# Tuning a minibinder against bacterial arginase

Our target is a bacterial arginase: MTELNFRLIGYSCGIAGADIHAGDGPIVMRKSGLLQDLSRQGYPFTWEAMITSPDFNALSIEKRVGLSCDALAREVSRLACAQVPFGVIGGDHTCAIGTWSGIYDALHEKGDFGLIWIDAHMDSHTPDTSITGRIHGMPLACLLGEGYDDLTGVLHPAPKLKPENICLIGVRSFEQGEADFLKRMNVRIFYMDEVKQRGFPAVLEDAVSHVSRHTFGYGISLDLDGIDPVEAPAVDVPEPDGIHAQDLLNGLSAISSDPRLIAAEIVEFDPSRDENRKTEKIIISVLQALHGGKQLQLRGRS

Our starting minibinder is: MTRREDRKILKGIDNILEDMQEELAELAQKVYEYGDEEARKEYNELLKEHDKIEKIFYDGLRDNYRKFPFYDEDDEDNN

Folding the sequences together gives this model.
Amino acid sequence: MTELNFRLIGYSCGIAGADIHAGDGPIVMRKSGLLQDLSRQGYPFTWEAMITSPDFNALSIEKRVGLSCDALAREVSRLACAQVPFGVIGGDHTCAIGTWSGIYDALHEKGDFGLIWIDAHMDSHTPDTSITGRIHGMPLACLLGEGYDDLTGVLHPAPKLKPENICLIGVRSFEQGEADFLKRMNVRIFYMDEVKQRGFPAVLEDAVSHVSRHTFGYGISLDLDGIDPVEAPAVDVPEPDGIHAQDLLNGLSAISSDPRLIAAEIVEFDPSRDENRKTEKIIISVLQALHGGKQLQLRGRS
Amino acid sequence: MTRREDRKILKGIDNILEDMQEELAELAQKVYEYGDEEARKEYNELLKEHDKIEKIFYDGLRDNYRKFPFYDEDDEDNN
């Protein structure tokens, strides 16, 4: 009767990467029997929208991605303005441009917000630094205001985040151009070596402290390739020696009831690469943790 | 106007732009290989028209996405 109905937005776009099948991830999750079972277990989710890539060949890839990000950002802004609990299931990591531009649109007059970026990669190339030109390597730079105008200007022509309010966790594969960019911006990075040494829960606690210091709240961008690929194989660019899935789930569960947690997105699920639904089950467990934590957070408020 | 009707119009524009892009590529080849100044003039004029139509197309697609947040073919059948 009083159960929270958590909303999901799908971002079915994979055209920014090397393999387009990341766009299938939110489609598979919308049809998932495991998600339906989770709903019956007291964690109901309602799909608010499913944003797809434009199937029109005359536009450049950055314009097509920009259209999808604009549509995603508008749905995110609407739900955030209405204070409706939600999550985003991506596609490739360009999803983050839409999600966090939507949060900016809805909430920037309230103050600044933070972002915890869990990823094996930095995703901080610009068109000038990118060797491949692939846009899925650019979304964090775009959110900082550097990149194609179609991507940096989603809903607003301003940077969406300040570098001091961002933490990366799990980074273990990157190129010099993007690393130099994040160093110049003074972005806090918890490289995978530090995660191994301290443990993911301790690192996440420090990340929350960092991104919350001068903000009203923060988001989480979870790239599934931040998780060890033995446990989460269904990603386009697997990188060995990643975050242990149980440590990730324990950490996310611990912060899921934090009233400062604005929203989360889960990105880079390529269901064609999954093995025995391992990666899908991790996504389900993350969604359960987010829903359950939000239920506890709302019950505790006066 | 329905999502399908709007999309048919937009697909028509997409095809026109693709034809213009093929012609631009042919003109660019003539300029590159032969220094053809008449082809350069035609290229610049056609590019100008292409960019005007592309802007209309981009704006129309953005409006379509805003009106119809479920663009999956299966989602149309659920309405």

Every structure and every change in binding described here is a computational prediction, unconfirmed by measurement.

## 1. Position 66

We begin with R to T at position 66, in the binder's second helix, which is predicted to stabilize the complex. R66 forms a salt bridge with target D70, but also lies against the positively charged target R74. Threonine makes no lasting contact. Relief of repulsion may help, although the pose shifts and binder R62 now approaches R74 instead. This variant becomes the running best.

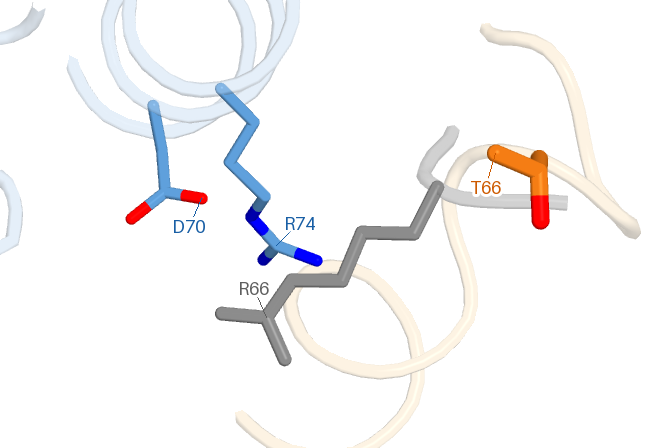
R to T at position 66 near target D70 and R74, with the old side chain gray, the new one orange and target residues blue. The close-ups each come from a single predicted structure, whose polar contacts are dashed; the text follows the consensus of the predictions, so the two can differ.

## 2. Position 62

One helical turn back, R to K at position 62 leaves predicted affinity about the same. Lysine keeps touching target D70, loses L67, and exchanges the like-charge approach to R74 for a backbone hydrogen bond. Perhaps these effects cancel. We keep R62.

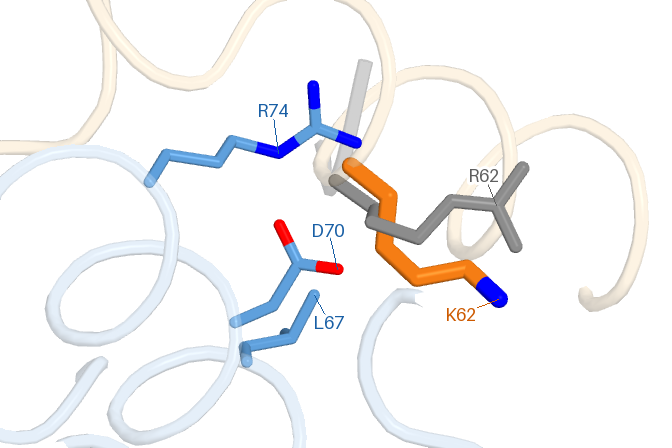
R to K at position 62, beside target L67, D70 and R74.

## 3. Positions 21 and 61

Now take two substitutions, one in each helix: Q to W at position 21 and L to S at position 61. The pair underperforms badly in silico. Beforehand, Q21 hydrogen-bonds to the backbone of target A58, and L61 rests against target F56 and L67. The variant cannot be placed reliably, so its contacts are unknown. Either added bulk or lost hydrophobic packing could be responsible, and we keep neither substitution.

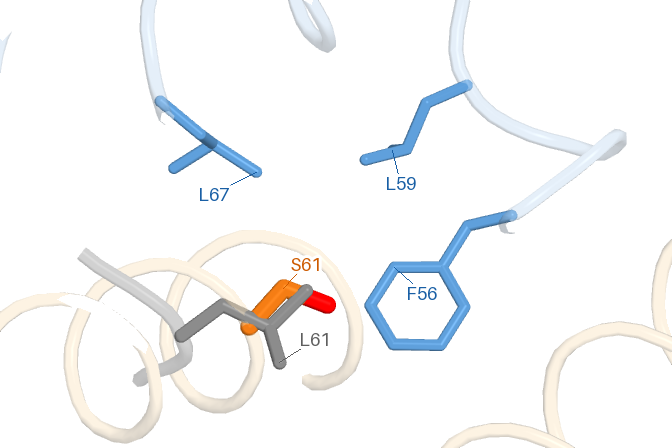
L to S at position 61, with target F56, L59 and L67.

## 4. Positions 10 and 65

Together, L to V at position 10 and Y to F at position 65 are expected to reduce affinity. In the first helix, valine touches target F56 just as leucine does. In the second, phenylalanine keeps target A71 and R74 and adds D70. These contacts offer no clear explanation, and we cannot separate the two effects. The running best stands.

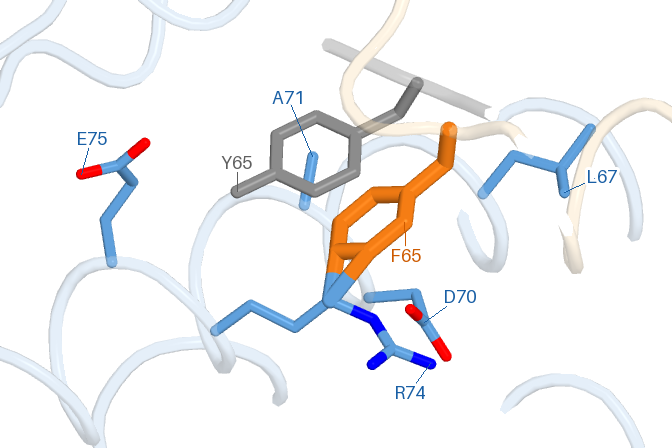
Y to F at position 65, near target D70, A71 and R74.

## 5. Positions 58 and 61

Next come Y to I at position 58 and L to I at position 61, both in the second helix. This variant outperforms the running best in silico. Position 58 keeps target K63 but gives up L67 and a hydrogen bond to D150. Position 61 keeps target F56 and L67 and adds P54.

As the pose shifts, binder R62 forms a salt bridge with target D70, and binder Y65 reaches target I51 and the T52 backbone, while binder K11 loses its hydrogen bond to the target's D55 backbone. The helix may simply sit better, though we cannot credit either isoleucine alone. Both carry forward.

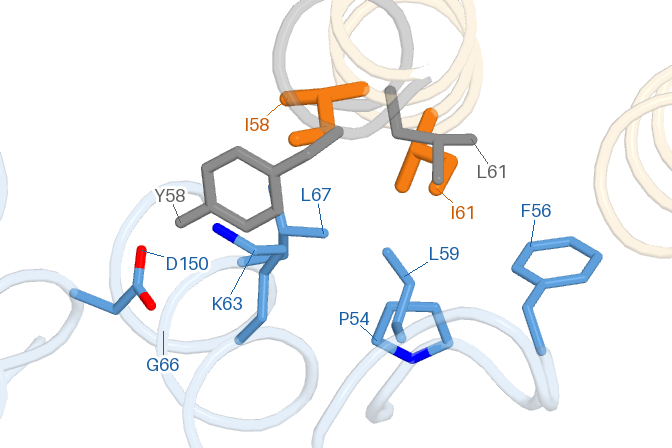
Y to I at position 58 and L to I at position 61, among target P54, F56, K63, L67 and D150.

## 6. Position 71

In the loop after the helices, Y to V at position 71 is expected to enhance affinity. Both residues touch target T52 and make a backbone-to-backbone hydrogen bond with M50, but valine also packs against M50. Its branched side chain favors an extended backbone, which plausibly suits pairing with this target strand. V71 joins the running best.

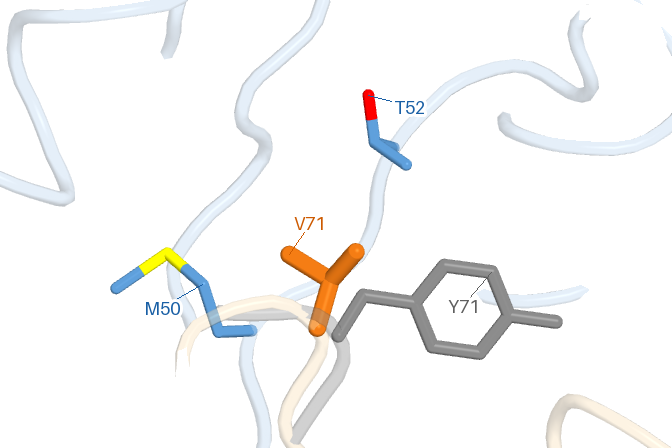
Y to V at position 71, alongside target M50 and T52.

## 7. Position 11

Back in the first helix, K to L at position 11 makes little difference in silico. Leucine leans on target F56 as lysine does, suggesting that extra hydrophobicity adds little here. K11 stays.

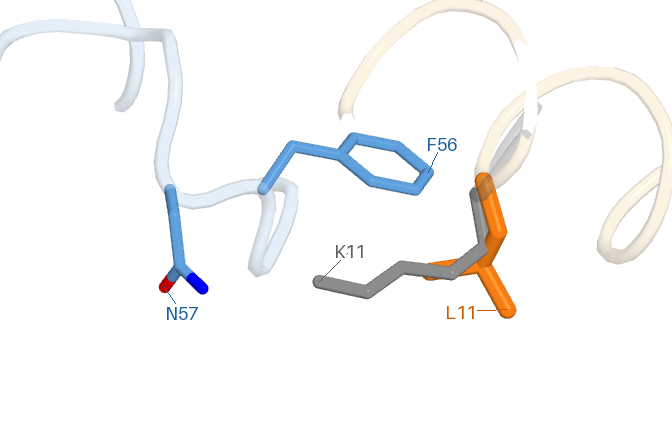
K to L at position 11, by target F56 and N57.

## 8. Position 14

A turn further along, D to L at position 14 is predicted to destabilize the complex severely. Aspartate touches target F56 and hydrogen-bonds to the backbone of N57 and A58. Leucine keeps the F56 contact, but its side chain cannot form hydrogen bonds. The pose moves, and binder L10 loses target F56. Those bonds probably anchor the helix to this target loop, and we retain D14.

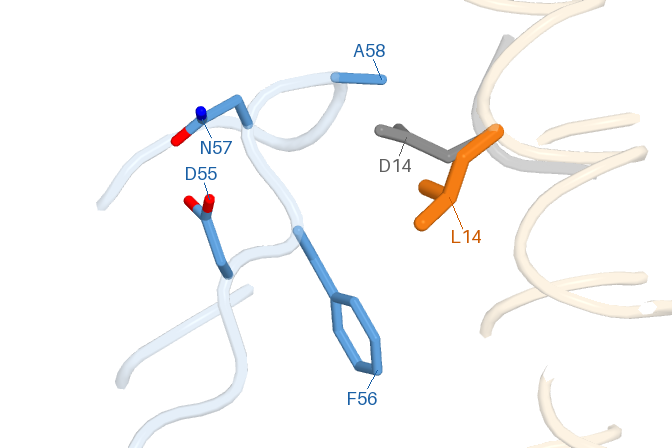
D to L at position 14, with target D55, F56, N57 and A58.

## 9. Position 70

With F to G at position 70, we expect sharply reduced affinity. The phenylalanine ring reaches from the binder's loop to target R30, W47, E48 and A49. Glycine holds none of them, and the pose shifts. Lost packing and a floppier loop are both likely costs. F70 remains.

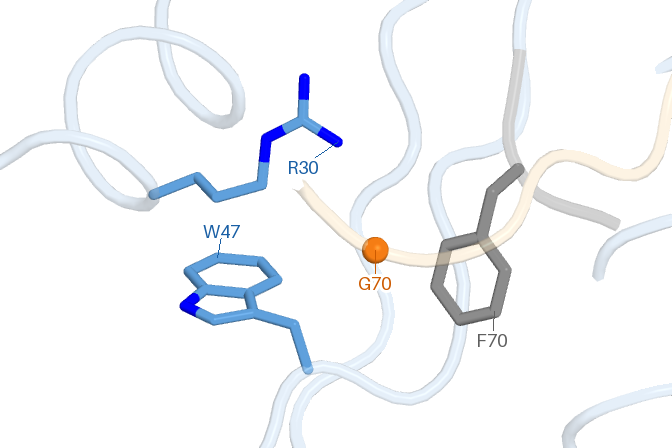
F to G at position 70 near target R30 and W47, with the old binder overlaid on the new pose.

## 10. Position 18

In silico, E to Y at position 18 performs on a par with the running best. This first-helix glutamate touches target N57, and tyrosine extends that contact to A58. So an extra contact need not improve a prediction. We stay with E18.

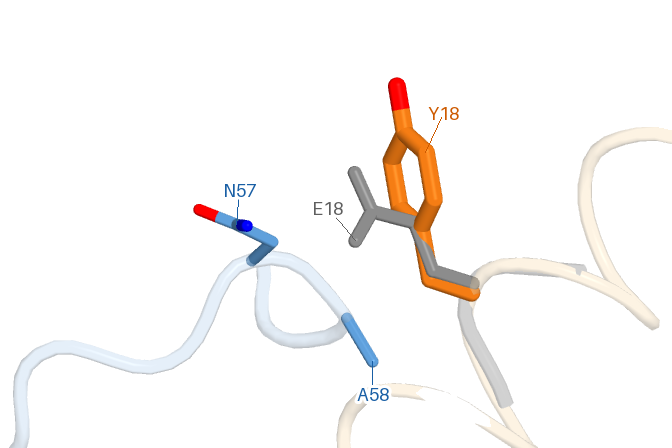
E to Y at position 18, next to target N57 and A58.

## 11. Position 11

Now consider K to S at position 11, which leaves the complex's predicted stability essentially unchanged. Where lysine packs against target F56, serine only grazes it. Taken with the leucine result, this suggests that the side chain contributes little. The running best keeps lysine.

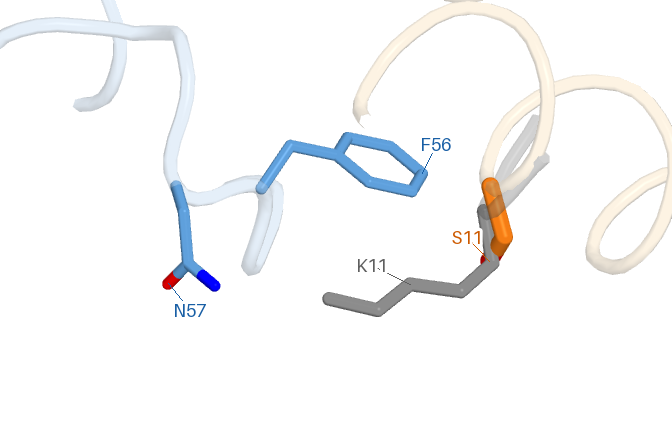
K to S at position 11, by target F56 and N57.

## 12. Position 73

Returning to the binder's loop, E to Y at position 73 underperforms in silico. Glutamate forms a salt bridge with target R30, whereas tyrosine merely rests against it. A neutral ring apparently cannot replace that charge pairing, so E73 stays.

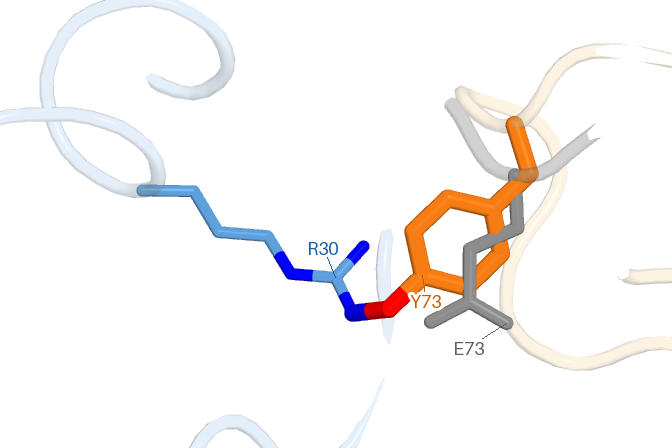
E to Y at position 73, with target R30.

## 13. Position 65

Near the end of the second helix, Y to R at position 65 is predicted to destabilize the complex. Arginine preserves the contact with target A71 and the hydrogen bond to the T52 backbone, and even adds hydrogen bonds to S68 and the L67 backbone. But it loses target I51, and binder I61 loses target L67. The hydrophobic packing seems worth more than the new bonds. We keep Y65.

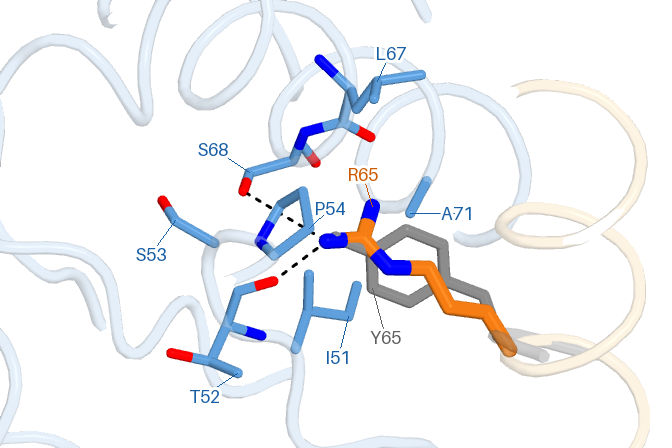
Y to R at position 65, among target I51, T52, L67, S68 and A71.

## 14. Position 72

Our next substitution, D to N at position 72, is expected to reduce affinity. This loop aspartate sits against target I27, R30 and M50, forming a salt bridge with R30. Asparagine is nearly the same size yet keeps no persistent contact, which points to the charge as what holds this residue in place. D72 is retained.

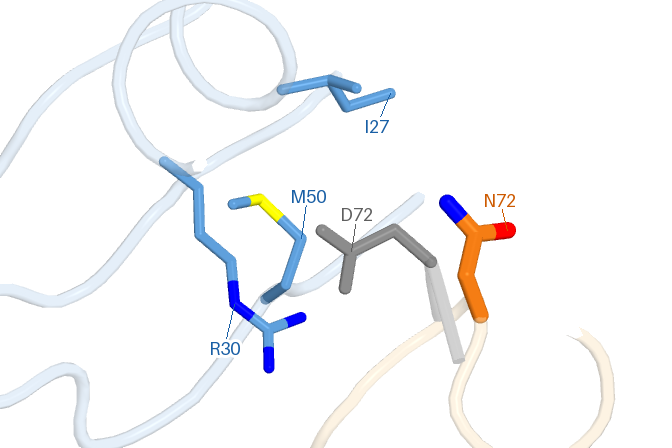
D to N at position 72, near target I27, R30 and M50.

## 15. Positions 70 and 72

Combining F to Q at position 70 with D to W at position 72 gives a variant that greatly underperforms in silico. Of phenylalanine's partners, glutamine keeps only target E48, hydrogen-bonding to its backbone. Tryptophan lies against target R30 and W47, but gives up I27, M50 and the salt bridge. Both losses plausibly matter, though we cannot apportion them. Neither substitution is kept.

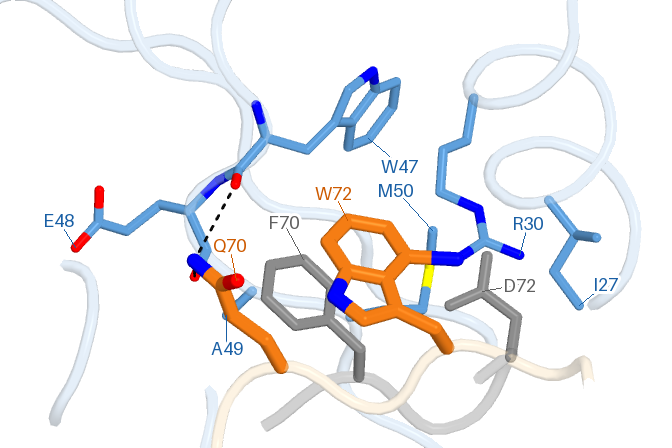
F to Q at position 70 and D to W at position 72, with target I27, R30, W47, E48 and M50.

## What the predictions favor

The overall best design carries I58, I61, T66 and V71. It far outperforms the start in silico, and its interface is modelled with confidence.

Here is its sequence: MTRREDRKILKGIDNILEDMQEELAELAQKVYEYGDEEARKEYNELLKEHDKIEKIFIDGIRDNYTKFPFVDEDDEDNN

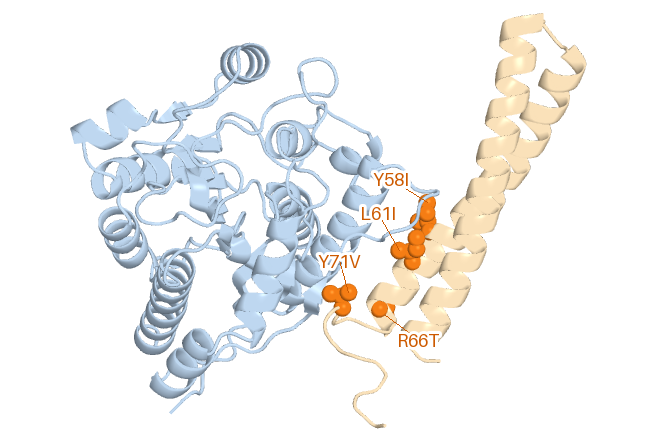
The whole final complex, with the target pale blue, the binder pale orange and side chains that differ from the start as orange spheres.

So what does this target want? On the binder's first helix, the predictions favor aspartate at position 14, hydrogen-bonded to the backbone of target N57 and A58, while positions 11 and 18 tolerate the alternatives tried. On the second, they favor isoleucines together at 58 and 61, facing target K63 and the hydrophobic patch of P54, F56 and L67. They also favor tyrosine at 65 and a small, neutral threonine at 66. In the binder's loop, they favor aromatic F70, compact V71 along target M50, and acidic D72 and E73 beside target R30.

The predictions argue against arginine at binder positions 65 and 66, against removing the ring at 70, and against neutralizing the acids at 14, 72 or 73.